# An antibody Fv against a bacterial UspA domain

An isoleucine near the end of a helix, flanked in sequence by a lysine and a pair of aspartates, marked this site on a bacterial UspA domain-containing protein. It offered a greasy handhold on a mostly helical surface rich in charged side chains. Nothing here was measured in a binding experiment: the structures and outcomes all came from computational prediction.

Target sequence: MKILVGYDGSKVAEEAVKLAQKHGHAFKAEIYILTSLMQSPTLKKEDIDKAESKLEKLRTAFKIDDIPCETQASVNFQSPGEHLVYYAKDNNIDEIIIGVRRRSKVGKMVFGSTAQYVILEAPCPVLAVK

Starting Fv, heavy chain (HC) and light chain (LC) variable domains: VH: EVQLVESGGGLVQPGGSLRLSCAASGFTISDYRMSWVRQAPGKGLEWVATITPGRGDTYYLDSVKGRFTISRDSSKNTLYLQMNSLRAEDTAVYYCAPRGIGDDDYWGQGTLVTVSS VL: DIQMTQSPSSLSASVGDRVTITCKASQNILFALAWYQQKPGKAPKTLIYLADELHTGVPSRFSGSGSGTDFTLTISSLQPEDFATYFCLQYWGKIGTFGQGTKVEIK

In silico complex, binder last:
């Protein structure tokens, strides 16, 4: 079983990682953690280095629990949602886990563009964690 | 609130046996990598045994392999260390600890095991 | 298996001093390193996990750094309550390994 986690460093992304860890134990799953950074004039090398360092700490945490884990920080022109979906297709991912949070100031539940795209376009089941 | 309470230590002759217990509350022990760590008088810390989350694979310090057995009872939320063929060098305070990958790394208060004639 | 070399074995410092303790692993352990504080007669207390993550309730004067084989615990401004022995632990391997400890004494 292959599980993909979309990771942007947010609190809800940390909850998604915790769920992936539980599923890694329960299903003997392989975990894939992806951070998507959009190419832009304001993207600095230190932003990329920070993302890679955080992913390496996550990979360390999974490895010490004997859960196979691969991580990737990618810089590209695709949106994060498109990147997750294409990665899931290319790698035969069985389950995607993403963090979601309320994005309306009037309390209406509105998914961000990444979550909305992944939920609608993913080739596999999606677990949304709040 | 997380609590870890070790018990079962005492005085035992060489060649004897003891079973240590660690009662846990505030978390489910089968969700964590649980370990026994010991500290001989005046000495540093030594990792003794580990049981992994989920399936419960076990790993041991070479000097205790074949003599010590780590186990757990999920219904009692309790970790055990069965110690057989005890030797003088096993004399130590034994601590129960989850080996957390996050903010859940706690220690019990320890239980003293003394092995002497 | 994985050996940890901790230094110094002891040090003396004054209140307010910056204190640095190091651990070196015999092989790459990525970020699988923790730091503990132990006072006489007490169980160890967790300070740092995953090399640089501060445990809840630990004062911000404590910090960790490093990855791979070289790791550092720093106390930015030593306080009287920081008199203790400090240990590193690698938990990358199937068998964890502690450093020998560093006794910090207040002058």
């Amino acid at each position: 079983m292959k599980i993909l986690v979309g990771y942007d460093g947010s609190k809800v992304a940390e909850e998604a990682v915790k769920l992936a860890q539980k599923h890694g134990h329960a299903f003997k799953a392989e975990i894939y953690i992806l951070t998507s950074l959009m190419q832009s004039p304001t993207l600095k090398k230190e932003d990329i280095d920070k993302a890679e360092s955080k992913l390496e700490k996550l990979r360390t945490a999974f490895k010490i629990d004997d859960i196979p884990c691969e991580t990737q920080a990618s810089v590209n022109f695709q949106s994060p949602g498109e990147h997750l979906v294409y990665y899931a297709k290319d790698n035969n991912i069985d389950e995607i886990i993403i963090g979601v949070r309320r994005r309306s100031k009037v309390g209406k539940m509105v998914f961000g563009s990444t979550a909305q795209y992944v939920i609608l376009e993913a080739p596999c089941p999606v677990l949304a964690v709040k | 609130e997380v609590q870890l309470v070790e018990s079962g230590g005492g005085l035992v002759q060489p060649g004897g046996s003891l079973r240590l217990s660690c009662a846990a509350s505030g978390f489910t022990i089968s969700d964590y990598r649980m370990s026994w760590v010991r500290q001989a008088p005046g000495k540093g810390l030594e990792w003794v045994a580990t049981i992994t989350p989920g399936r419960g694979d076990t790993y041991y310090l070479d000097s205790v392999k074949g003599r010590f057995t780590i186990s757990r009872d999920s219904s009692k939320n309790t970790l055990y260390l069965q110690m057989n063929s005890l030797r003088a060098e096993d004399t130590a305070v034994y601590y129960c600890a989850p080996r957390g990958i996050g903010d859940d790394d706690y220690w019990g208060q320890g239980t003293l095991v003394t092995v002497s004639s | 298996d994985i050996q940890m070399t901790q230094s110094p074995s002891s040090l003396s410092a004054s209140v307010g001093d910056r204190v640095t303790i190091t651990c070196k692993a015999s092989q790459n352990i990525l970020f699988a390193l923790a730091w503990y504080q132990q006072k006489p007669g007490k169980a160890p207390k967790t300070l740092i996990y995953l090399a640089d993550e501060l445990h809840t309730g630990v004062p911000s004067r404590f910090s960790g750094s490093g990855s791979g084989t070289d790791f550092t615990l720093t106390i930015s401004s030593l306080q009287p309550e920081d008199f203790a022995t400090y240990f590193c632990l690698q938990y990358w391997g199937k068998i964890g390994t502690f450093g020998q400890g560093t006794k910090v004494e207040i002058k």

Numbering runs sequentially along each chain, and residues without an HC or LC label belong to the target. The isoleucine was I64. In the starting model, LC A32 and LC Y91 packed against it, and HC R33 hydrogen-bonded to its backbone. Each mutant was built on, and compared with, the best design so far, called the incumbent.

## CDR-L1 and the heavy-chain loops

LC I29E ranked far worse than the starting design. The isoleucine, in CDR-L1, had only grazed T60, and the mutant could not be placed on the target with confidence. So faint a contact hardly explained the result. This position often points inward to support the loop, where a charged glutamate would be poorly tolerated.

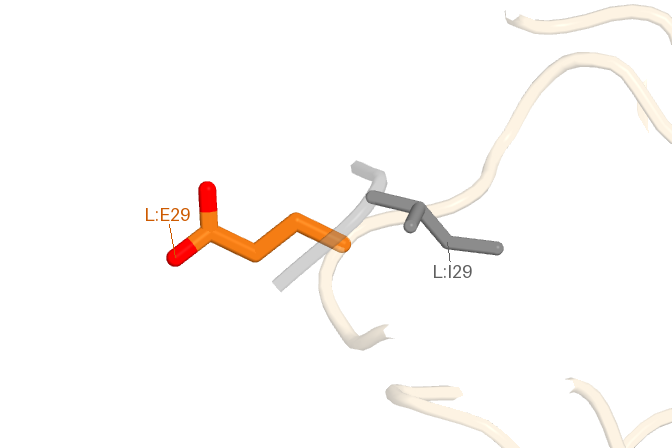
LC I29E, with no target residue near enough to draw; the close-ups show the old side chain in gray, the new one in orange and target residues in blue. These views use one predicted model apiece and draw its polar contacts as dashes; the text goes by what most predictions agree on, which may be fewer bonds.

HC Y59F left predicted binding essentially unchanged. Neither ring at this CDR-H2 position kept a steady contact with the target, so the tyrosine hydroxyl appeared dispensable. LC W92 picked up a contact with I64, but the mutation was not retained.

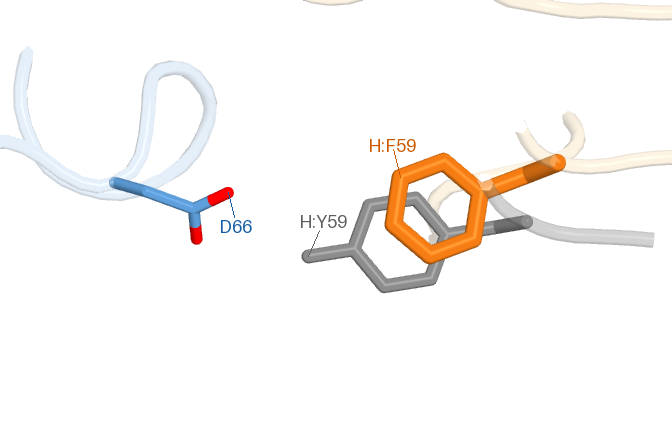
HC Y59F, shown with target D66.

HC G102L came out ahead in the prediction. The glycine in CDR-H3 had made no stable contact, whereas leucine lay against E14, V17 and K18. Valine and the aliphatic stems of glutamate and lysine can together form a nonpolar patch, which the leucine probably exploited. Elsewhere, HC I101 reached F62, HC D31 touched K22 and HC R33 formed a salt bridge with D65, while LC L50 lost T60. This mutant became the incumbent.

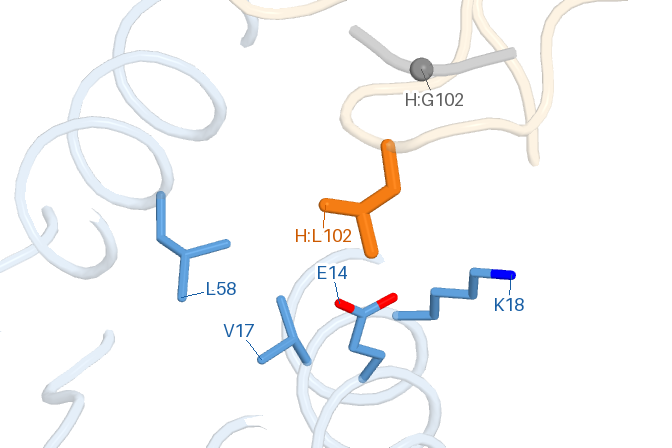
HC G102L, shown with target E14, V17, K18 and L58.

LC L30A ranked about level with the new incumbent. Alanine touched T60 just as leucine had, suggesting that this CDR-L1 position needed little bulk. HC D103 gained a salt bridge with K18, while contacts lapsed between HC D31 and K22, LC L50 and A61, and LC E53 and K54. The leucine stayed.

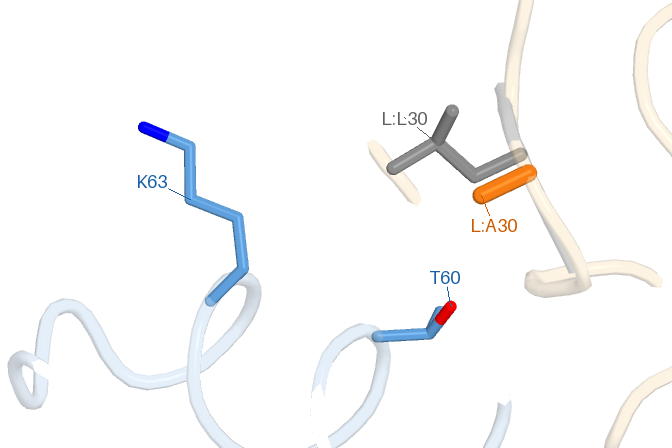
LC L30A, shown with target T60 and K63.

## Around I64, T60 and H25

With HC R33Y, computed binding went down sharply. The CDR-H1 arginine had both hydrogen-bonded to the I64 backbone and paired with D65. Tyrosine merely rested against D65, and LC E53 also lost its packing on K54. Exposed backbone carbonyls and an aspartate at a helix end suit a positively charged hydrogen-bond donor, a role that a neutral ring apparently could not fill.

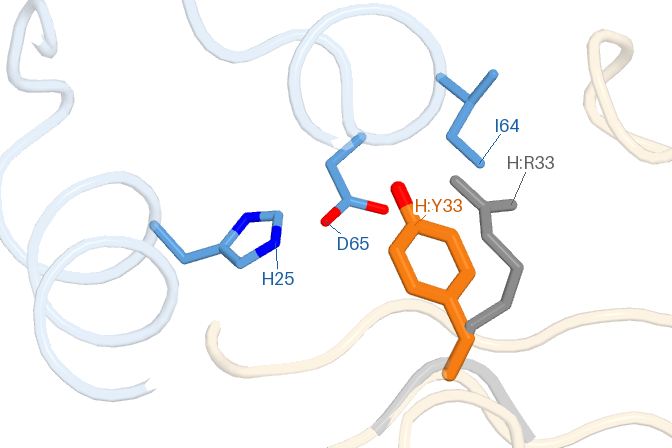
HC R33Y, shown with target H25, I64 and D65.

LC F31A ranked worse. The phenylalanine in CDR-L1 had spread across E56, K57 and T60, but alanine only brushed T60, and LC L50 lost contact with A61. A broad ring can cover the hydrocarbon portions of several polar side chains at once, and losing that cover was the likely cost.

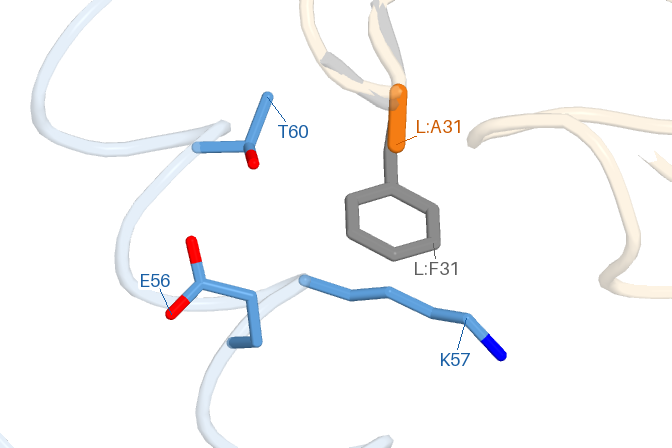
LC F31A, shown with target E56, K57 and T60.

HC P53K came out far behind in the prediction. The CDR-H2 proline had packed against H25, and with lysine there was no reliable model of the complex. The mutation may have loosened the loop, or brought a long, positive side chain too near K22 and H25. Without a dependable structure, these explanations could not be separated.

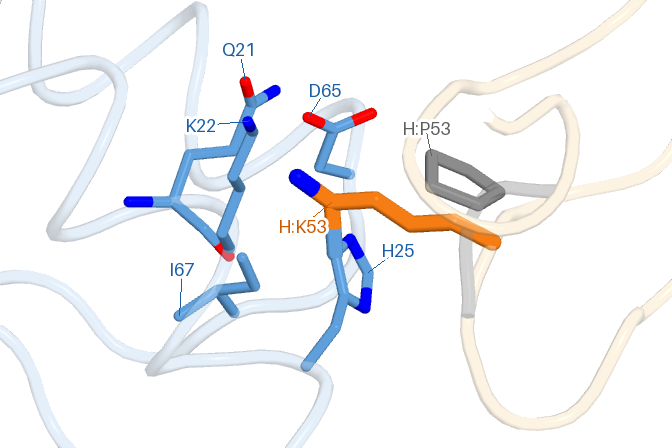
HC P53K, shown with target Q21, K22, H25, D65 and I67.

LC A32E greatly reduced predicted binding. Alanine had sat against I64 at the end of CDR-L1, and the glutamate mutant found no convincing placement. Glutamate added both size and charge next to a hydrophobic side chain, and this mutant alone could not say which mattered.

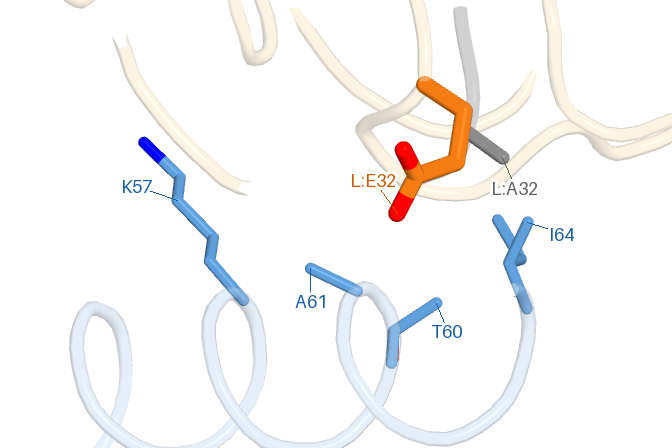
LC A32E, shown with target K57, T60, A61 and I64.

## The K18 edge and the helix from K54 to I64

Computed binding went down with HC D104N. The CDR-H3 aspartate had been in marginal contact with K18, and asparagine held no steady contact at all. Since the two side chains are nearly the same shape, the loss may have reflected weaker long-range attraction to the lysine, or a change within the loop. The contacts alone did not settle it.

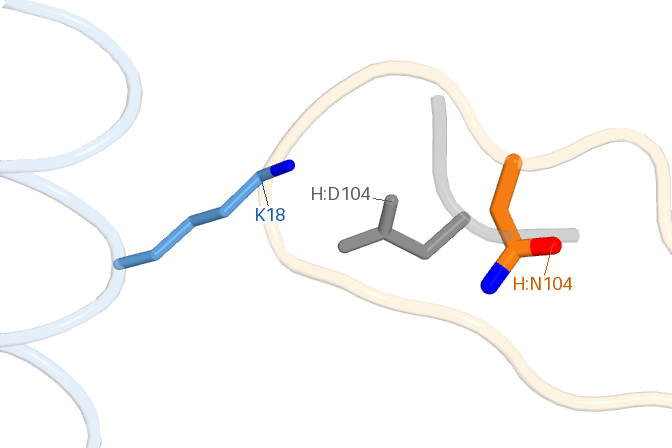
HC D104N, shown with target K18.

LC A32L ranked far worse. As with glutamate, the alanine's packing on I64 gave way to a complex that could not be modelled confidently. Leucine is chemically a good partner for isoleucine, so the two mutants together pointed to a lack of room at this position.

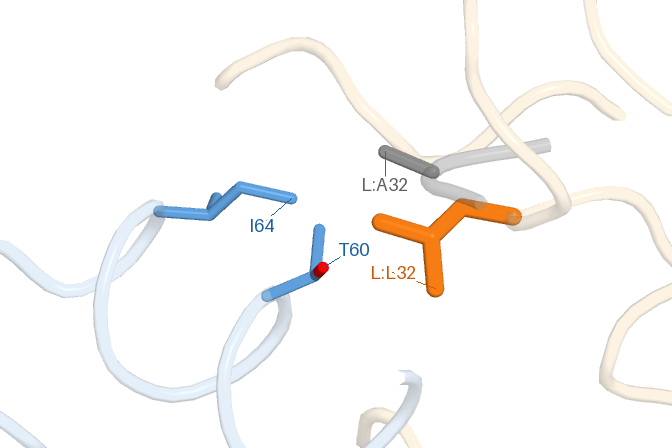
LC A32L, shown with target T60 and I64.

Predicted binding was much reduced by LC D52F. The aspartate in CDR-L2 had packed against K57 and formed a salt bridge with it, and phenylalanine kept only the packing. Its neighbors also let go, LC L50 of K57 and LC E53 of its packing on K54. Covering the lysine seemed a poor substitute for matching its charge.

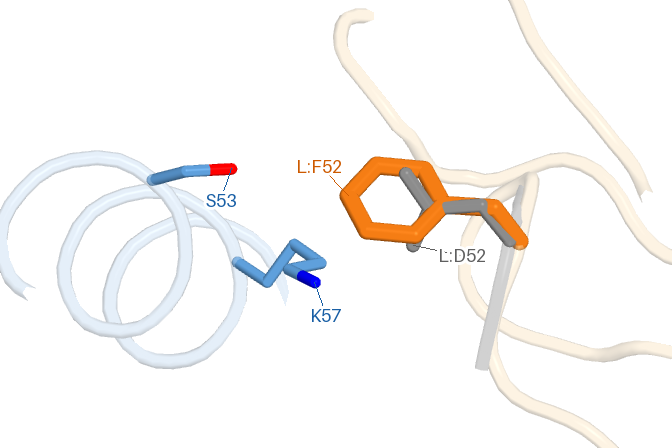
LC D52F, shown with target S53 and K57.

LC L50M ranked better. Leucine at this CDR-L2 position had touched K57 and A61, and methionine kept both while also reaching T60. Its longer, unbranched chain may have followed the helix surface more closely. The gain came despite lost packing between LC F31 and T60, LC A32 and I64, and LC E53 and K54. The mutant, carrying both HC G102L and LC L50M, became the incumbent.

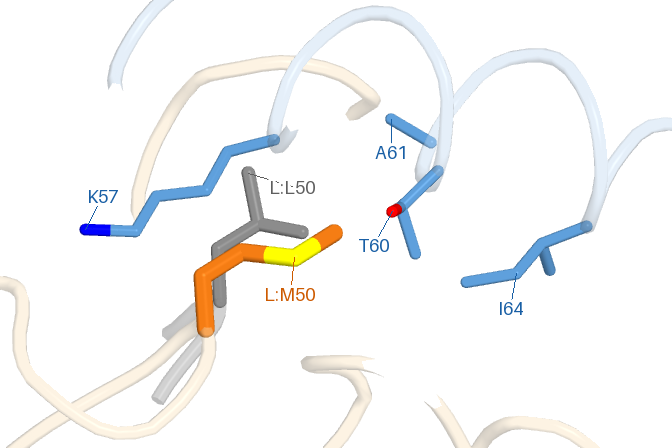
LC L50M, shown with target K57, T60, A61 and I64.

## Between the helices and along the light-chain face

HC I101G came out behind in the prediction. The CDR-H3 isoleucine had spanned two helices, touching Q21 on one and A61 and F62 on the other. Glycine instead made a backbone hydrogen bond to D65, and HC L102 gained Q21 while losing E14. The new polar contact apparently did not make up for the missing hydrophobic side chain.

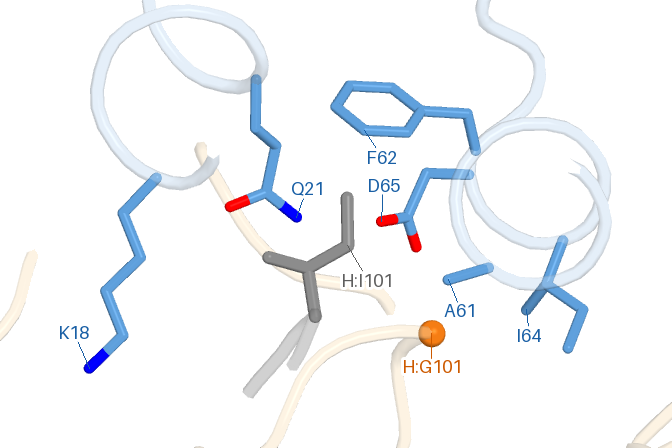
HC I101G, shown with target K18, Q21, A61, F62, I64 and D65.

With LC D52Y, computed binding went down. The salt bridge to K57 disappeared, and tyrosine made no lasting contact in its place. The drop was smaller than for phenylalanine, although the incumbents differed. Both results were consistent with a need for negative charge here, which a hydroxyl did not supply.

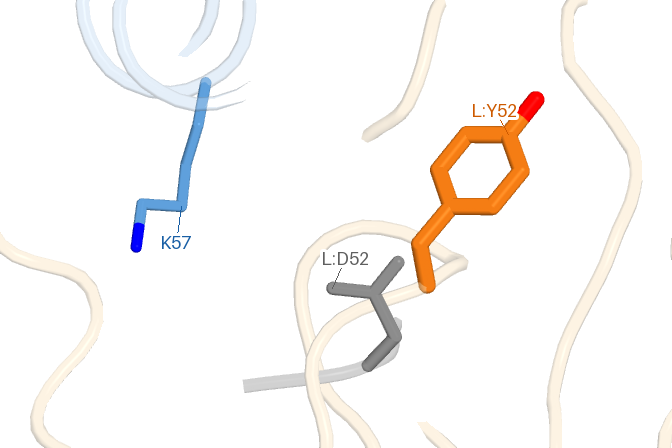
LC D52Y, shown with target K57.

LC Y91V ranked far worse. The tyrosine in CDR-L3 had packed against I64, which valine scarcely reached. Hydrophobic character alone was therefore not enough, and the length and breadth of the ring were probably what allowed it to cover the isoleucine.

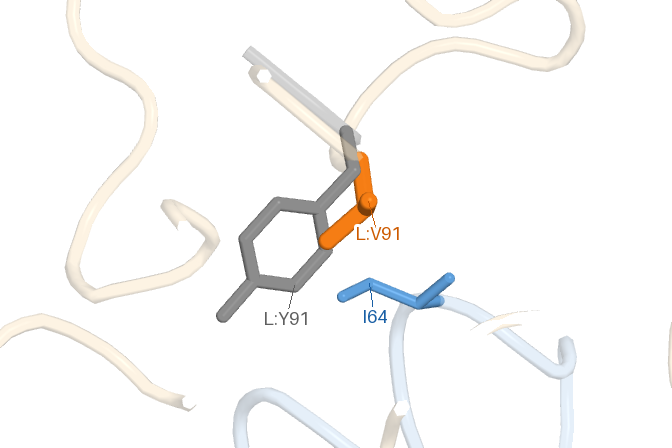
LC Y91V, shown with target I64.

LC F31P came out well behind in the prediction. Phenylalanine had by now been lying on E56 and K57, whereas proline touched K57 and T60. Both LC L30 and LC M50 lost T60, although HC D104 gained a salt bridge with K18. Like alanine, proline removed the aromatic surface, and its constrained backbone may also have distorted CDR-L1.

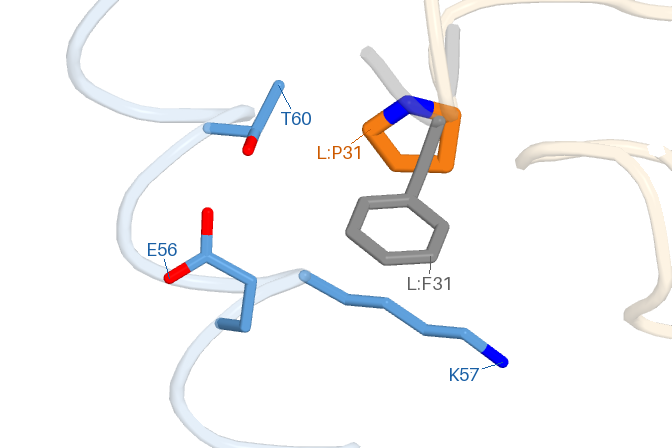
LC F31P, shown with target E56, K57 and T60.

HC I101A reduced predicted binding. Alanine retained A61 and touched I64, but gave up the isoleucine's contacts with Q21 and F62. Together with the glycine mutant, this suggested that the position needed a side chain large enough to bridge the two helices.

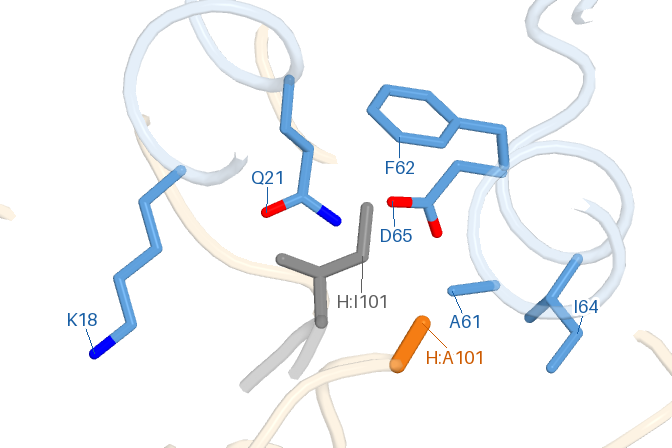
HC I101A, shown with target K18, Q21, A61, F62, I64 and D65.

## The interface as a whole

The best design carried HC G102L and LC L50M. It ranked far better than the start, and its interface was predicted with moderate confidence.

Final Fv: VH: EVQLVESGGGLVQPGGSLRLSCAASGFTISDYRMSWVRQAPGKGLEWVATITPGRGDTYYLDSVKGRFTISRDSSKNTLYLQMNSLRAEDTAVYYCAPRGILDDDYWGQGTLVTVSS VL: DIQMTQSPSSLSASVGDRVTITCKASQNILFALAWYQQKPGKAPKTLIYMADELHTGVPSRFSGSGSGTDFTLTISSLQPEDFATYFCLQYWGKIGTFGQGTKVEIK

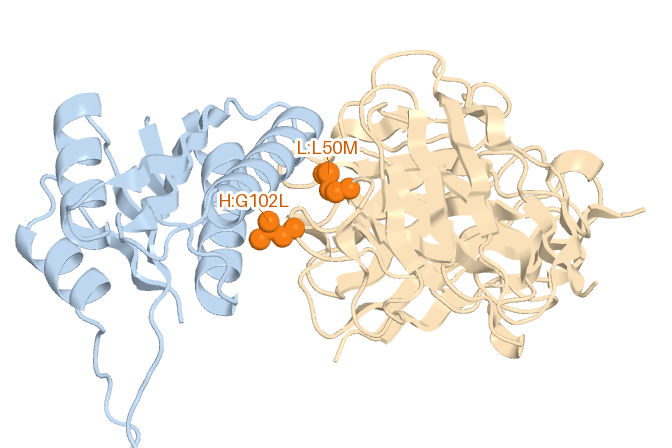
The whole final complex, with the target in pale blue, the binder in pale orange and the side chains that differ from the start as orange spheres.

The predictions favored nonpolar cover across two target helices. In CDR-H3, that meant sizeable aliphatic side chains: HC I101 against Q21, A61 and F62, and HC L102 against E14, V17 and K18. On the light chain, it meant flexible LC M50 along K57, T60 and A61, and aromatic rings at LC F31 over E56 and K57 and at LC Y91 over I64. LC W92 also covered T60, K63 and I64, though it was never varied.

Around this core, the models favored complementary charge, most clearly LC D52 opposite K57. The untested LC E53 paired with K54 and K57, and LC K94, also untested, with D66. Arginine was strongly preferred to tyrosine at HC 33, although its contacts with I64 and D65 were not among those seen in the final model. Aspartate was preferred to asparagine at HC 104.

The predictions argued against enlarging LC A32, putting a charge in place of LC I29 or HC P53, trading the acid of LC D52 for a ring, and shrinking HC I101, LC F31 or LC Y91. HC Y59 and LC L30 each tolerated the substitution tried. Overall, the models favored a binder that covers the nonpolar parts of the helices, leaves room for I64 and meets the surrounding charges with their opposites.